Design review of a nanobody against a DUF4222 domain-containing protein

The starting design is a 121-residue nanobody (VHH) that has no well-defined position on its target, a DUF4222 domain-containing protein. All structures and outcomes here are computed, and none comes from a measurement.

Target sequence: MNKTNLSNQTTERNQPEFLVGDVVVLTKECRTFKSNDLFEVKNKTLTRLWTIKSENHLILVSSKEIRTATVAELNAKRRLTSAEQALAEVS

Starting design: EVQLLESGGGLVQPGGSLRLSCAASGFTKGDYLLSWVRQAPGKGPEWVSGIRSSNGNTYYADSVKGRFTISRDNSKNTLYLQMNSLRAEDTAVYYCAKINLDPNSDAKDYRGQGTLVTVSS

Residues are numbered sequentially along each chain, not by an antibody scheme. Each variant is made from the incumbent, the best design so far, and compared with it. Mutations carry forward only when their variant becomes the incumbent.

D109V, in CDR3, ranks worse than the starting design. It exchanges a carboxylate for a small, branched hydrophobic group. Neither design settles on the target, so contacts cannot explain the difference.

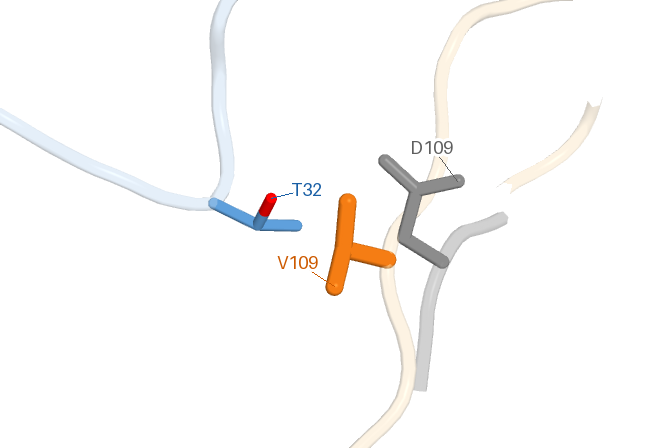
D109V near target Thr32, with the old binder laid onto the new pose, the old side chain in gray, the new one in orange and the target in blue. Dashes in these pictures mark polar contacts in a single prediction; the description keeps to bonds found in a majority of the models.

Y59V in CDR2 with A97Y in CDR3 also ranks worse. One aromatic ring is removed and another added, but the placement remains uncertain and the two effects cannot be separated.

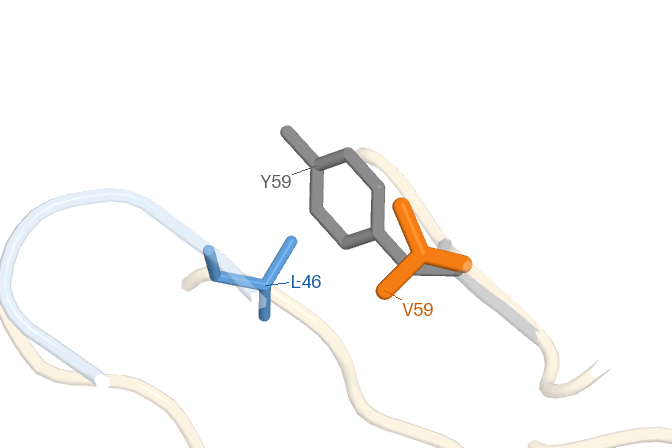
Y59V and target Leu46, with the old binder laid onto the new pose.

K29F, T58K and K108Y, one in each CDR, together rank worse. Trading two lysines for aromatics and adding a lysine elsewhere yields no reliable interface, and the starting design remains the incumbent.

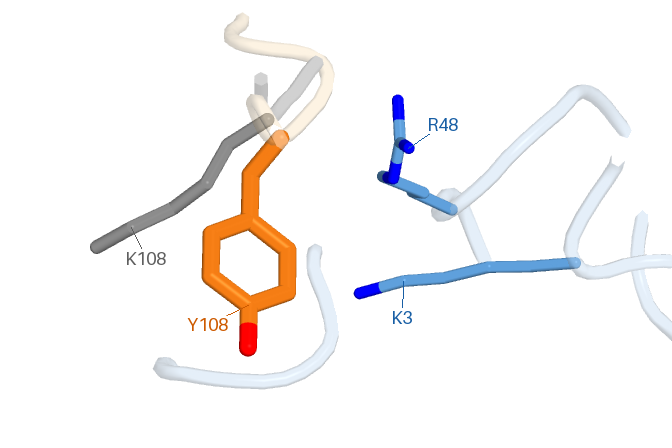
K108Y with target Lys3 and Arg48, the old binder superimposed on the new pose.

G30S in CDR1 with R52E in CDR2 ranks better and becomes the incumbent. The nanobody now takes a defined position, with its Glu52 and Leu33 against Leu58 on a target strand, while its Ser30 makes no lasting contact. The charge reversal plausibly removes repulsion from nearby target Lys53. Serine might also restrain CDR1, however, so neither mutation can take sole credit.

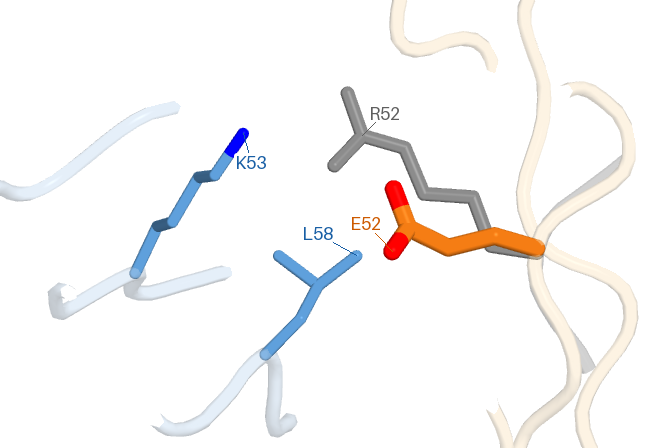
R52E beside target Lys53 and Leu58.

L33Y, in CDR1, ranks better and is carried forward. The leucine touches only target Leu58. Tyrosine keeps that contact, reaches target Leu60 and hydrogen-bonds to the Leu58 backbone. A ring tipped with a hydroxyl seems well suited to a strand that offers both hydrophobic side chains and an available backbone group. Elsewhere, binder Asp109 gains a hydrogen bond to target Asn43, and binder Arg111 comes to rest on target Leu46.

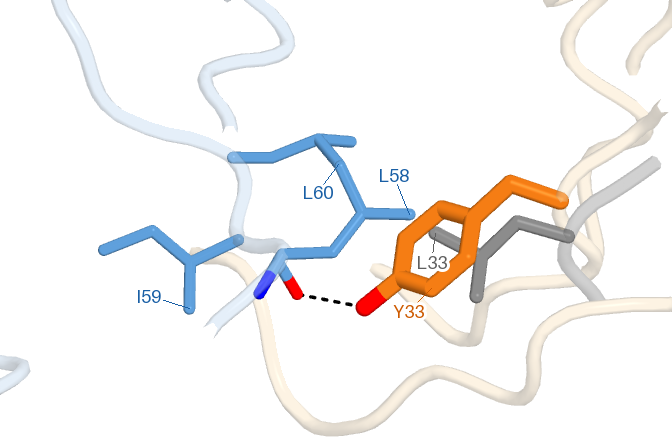
L33Y with target Leu58, Ile59 and Leu60.

Combining Y59I with I99S gives a variant that ranks far worse. In the incumbent, Tyr59 lies against target His57 and Leu58, and Ile99 in CDR3 covers target Asn43, Thr45 and Leu60. The variant cannot be placed reliably. Losing a flat ring at one site and hydrophobic bulk at the other probably removes too much packing surface.

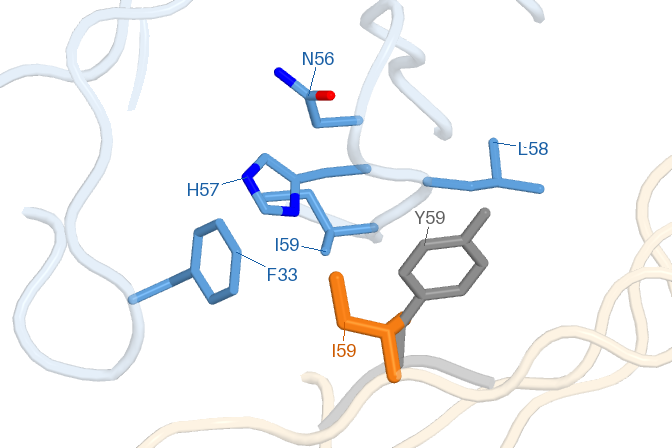
Y59I among target Phe33, Asn56, His57, Leu58 and Ile59.

Y33A with Y59R likewise ranks far worse, and the complex becomes ill-defined. Both binder tyrosines that meet target Leu58 are gone. Alanine cannot reach the strand backbone, and arginine puts a flexible, charged chain where a ring had packed. Either change could be responsible.

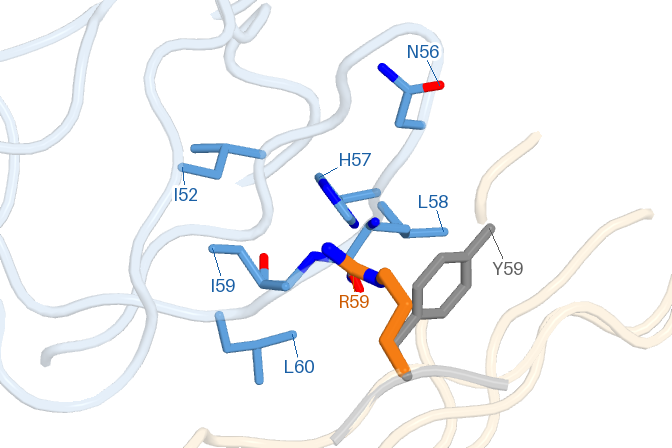
Y59R near target Asn56 through Leu60, with the variant laid onto the earlier design's pose.

On its own, Y33W ranks far worse and leaves the nanobody without a clear position. An aromatic ring alone is therefore not enough here. The bulkier indole may fit poorly over target Leu58 and Leu60, and it lacks the hydroxyl that likely makes the bond to the backbone.

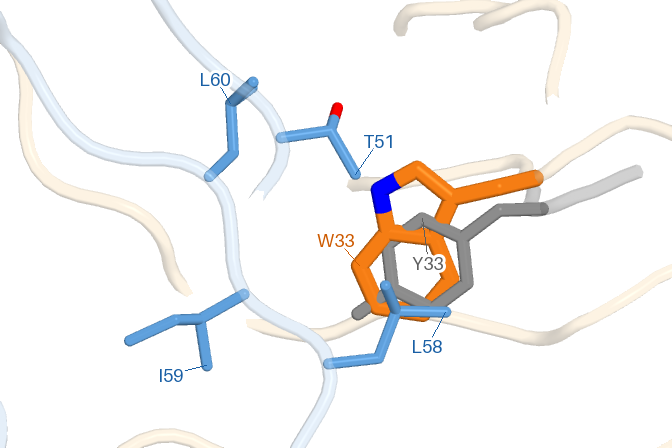
Y33W with target Thr51, Leu58, Ile59 and Leu60.

The pair Y33E and I99V ranks far worse, again with no dependable placement. Glutamate would bring a charge to the target leucines that the tyrosine covers, and valine shortens the side chain that reaches target Asn43, Thr45 and Leu60. The first is the harsher chemical change, although this variant does not isolate it.

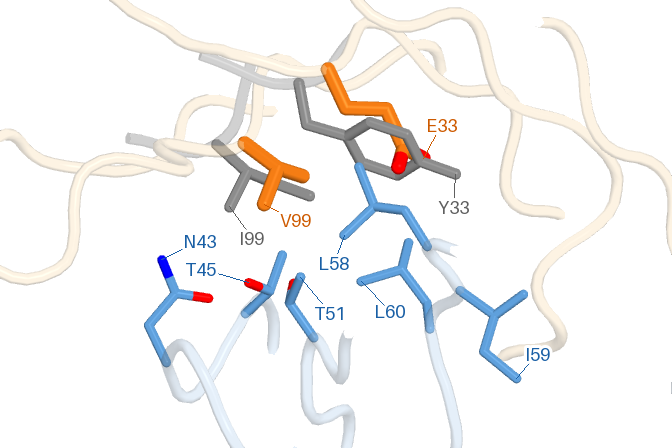
I99V and Y33E with target Asn43, Thr45, Thr51 and Leu58 through Leu60.

Together, E52D, L101D and D109T rank far worse. The incumbent's Glu52 forms a salt bridge with target Lys53, its Leu101 grazes target Thr51 and Leu58, and its Asp109 bonds to target Asn43. The variant has no settled interface. A shorter acid, a new charge beside a hydrophobic patch and a disturbed hydrogen bond are all possible causes.

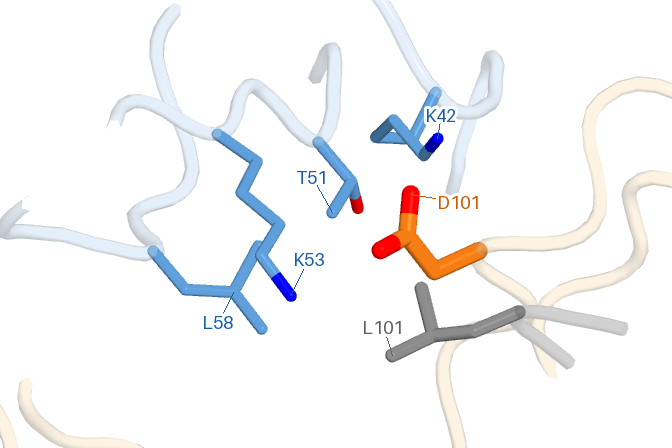
L101D with target Lys42, Thr51, Lys53 and Leu58, the variant superimposed on the earlier design's pose.

A variant carrying Y33L, I99V and N100D ranks far worse and loses its defined position. Leucine cannot make the tyrosine's hydrogen bond, valine trims the CDR3 packing surface, and aspartate adds a charge where binder Asn100 brushes target Asn43. The first mutation undoes an earlier gain, which makes it a likely contributor.

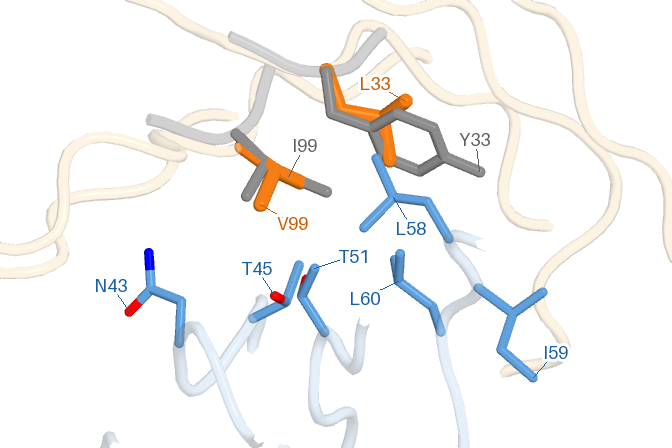
I99V and Y33L with target Asn43, Thr45, Thr51 and Leu58 through Leu60.

E52W ranks worse. Tryptophan keeps the contact with target Leu58 and lies along target Lys53, but it gives up the salt bridge to that lysine. Extra nonpolar surface apparently does not compensate for losing an acid near a positive charge.

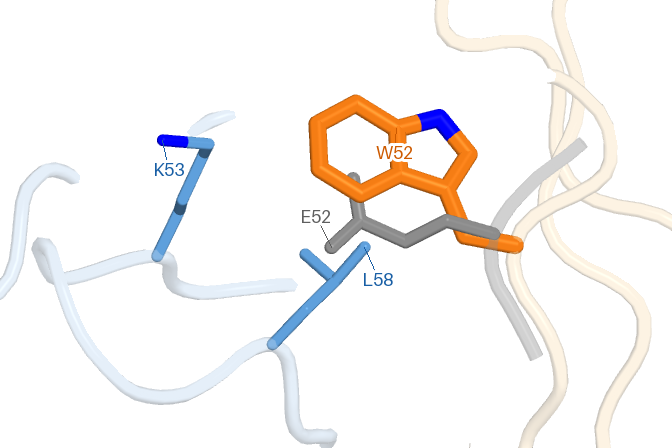
E52W beside target Lys53 and Leu58.

I99V, D102S and D106N, all in CDR3, rank better as a set, and all enter the incumbent. Binder Val99 keeps the contact with target Thr45 and meets Thr51 in place of Asn43 and Leu60. Binder Asp109 now also rests on target Thr45, while binder Glu52 stays on target Leu58 without its salt bridge. Binder positions 102 and 106 have no persistent target contact before or after. The gain could come from valine's fit between the threonines, or indirectly from removing two negative charges from the loop.

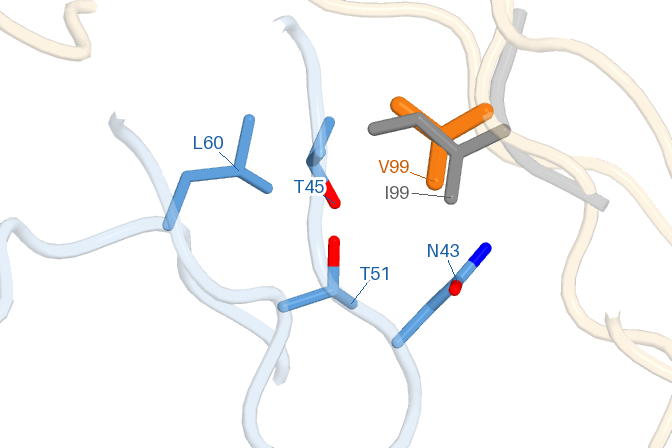
I99V among target Asn43, Thr45, Thr51 and Leu60.

Against this incumbent, the reversions Y33L, V99I and S102D rank far worse. Binder Leu33 still touches target Leu58 but loses the backbone hydrogen bond and the Leu60 contact. Binder Ile99 meets target Thr45, Leu46 and Leu60 and leaves Thr51, while binder Asp102 makes no stable contact. The clearest loss is at position 33, though the other mutations may contribute.

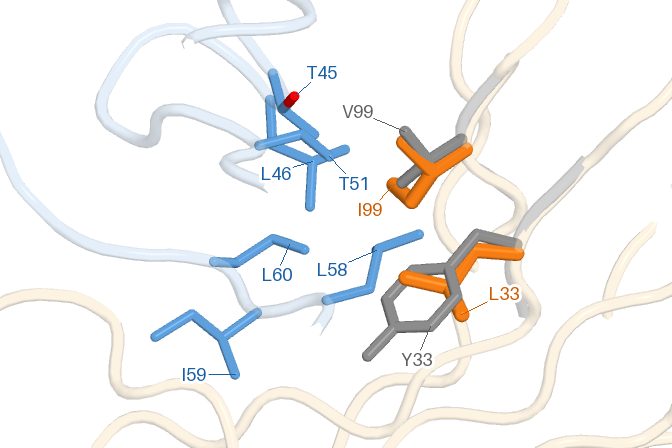
V99I and Y33L with target Thr45, Leu46, Thr51 and Leu58 through Leu60.

With Y33W, E52R and V99P, the design ranks far worse and can no longer be placed with confidence. Tryptophan has already had this effect alone. In addition, arginine returns a positive charge to the neighbourhood of target Lys53, and proline may distort CDR3 where valine meets target Thr45 and Thr51.

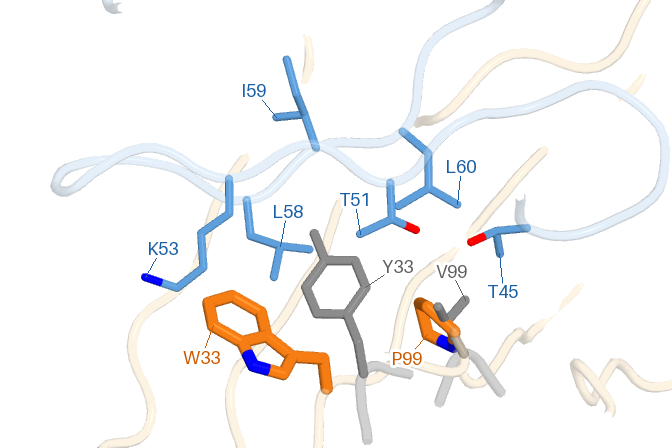
Y33W and V99P with target Thr45, Thr51, Lys53 and Leu58 through Leu60.

Y33L with T58K ranks far worse. Binder position 58 has no consistent contact as threonine or lysine. Binder Leu33 retains only the packing against target Leu58, which points to the missing tyrosine as the cause.

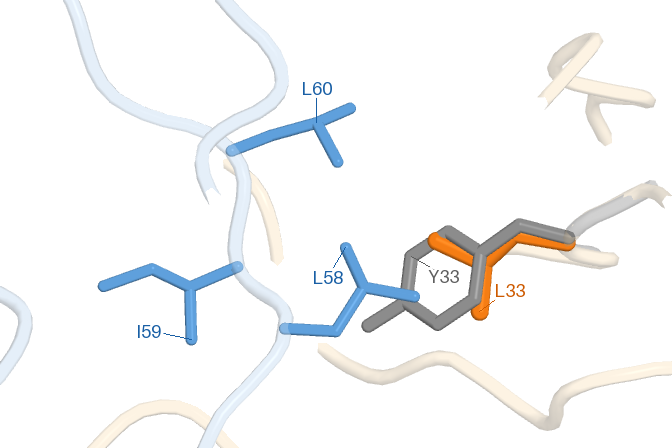
Y33L beside target Leu58, Ile59 and Leu60.

Y33L alone also ranks far worse, showing that this mutation is sufficient for a large drop. The hydrogen bond to the target's Leu58 backbone and the contact with its Leu60 both disappear. A new contact between binder Glu46 and target Thr32 does not make up for them.

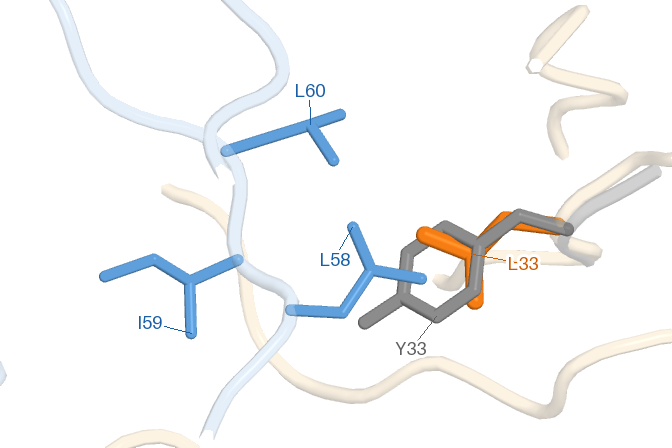
Y33L with the target strand from Leu58 to Leu60.

Y33A combined with E52Q ranks far worse. Binder Gln52 lies against target Leu58 as the glutamate does, and binder Ala33 touches it too, but without the backbone bond or the reach to Leu60. Losing the tyrosine probably dominates, and the cost of neutralizing position 52 remains unknown.

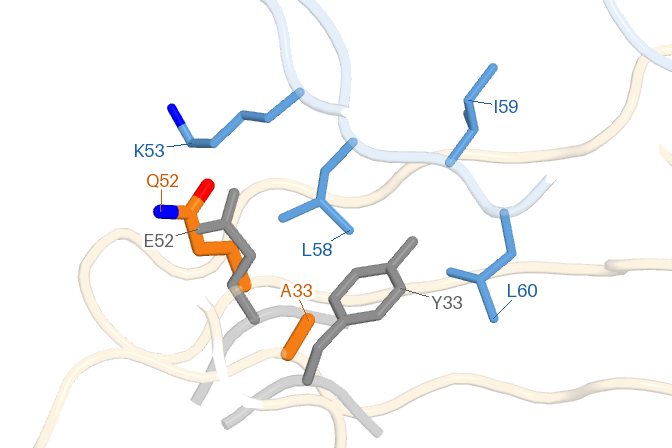
Y33A and E52Q with target Lys53, Leu58, Ile59 and Leu60.

The best design overall carries G30S, L33Y, R52E, I99V, D102S and D106N. It ranks far better than the start, and its predicted interface is moderately confident.

Final design: EVQLLESGGGLVQPGGSLRLSCAASGFTKSDYYLSWVRQAPGKGPEWVSGIESSNGNTYYADSVKGRFTISRDNSKNTLYLQMNSLRAEDTAVYYCAKVNLSPNSNAKDYRGQGTLVTVSS

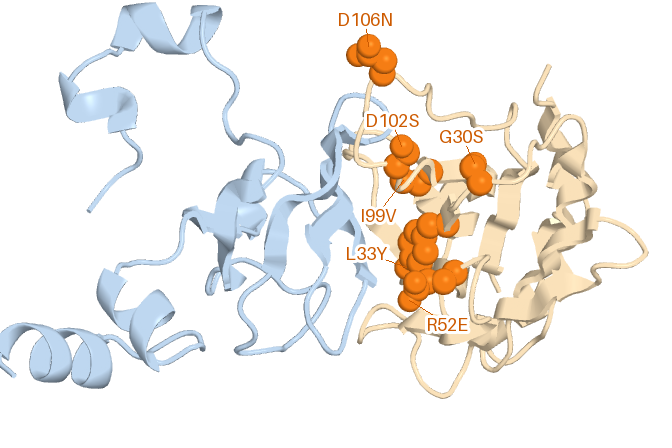
The whole final complex, with the target in pale blue, the binder in pale orange and the side chains that differ from the start as orange spheres.

The predictions favor a binder that gathers around target Leu58 and its neighbouring strands. The clearest preference is for tyrosine at binder position 33, where it covers target Leu58 and Leu60 and bonds to the strand backbone. Binder Glu52, Tyr59 and Leu101 complete the packing around Leu58, with Tyr59 also meeting target His57. Glutamate is preferred to tryptophan at 52, plausibly because target Lys53 is close, although the final model shows no salt bridge. Tyrosine at 59 and a compact hydrophobic residue such as valine at 99, against target Thr45 and Thr51, look worth keeping, but the evidence for both comes from combined mutations.

Around this centre, binder Asn100 makes a backbone hydrogen bond to target Asn43, and binder Asp109 and Arg111 rest on target Thr45 and Leu46, respectively. The framework supplies further modelled contacts that no mutation has tested. Its Val37 and Pro45 meet target Leu49, its Trp47 lies against target Thr32, Ile59 and Leu60, and its Asp62 hydrogen-bonds to the backbone of the target loop at Thr32 and Lys34.

Above all, the predictions argue against replacing binder Tyr33: leucine and tryptophan each rank far worse alone, as does every combination with alanine or glutamate there. With less certainty, they also disfavor arginine at binder position 52, loss of the ring at 59, serine or proline at 99, and an acid at 101.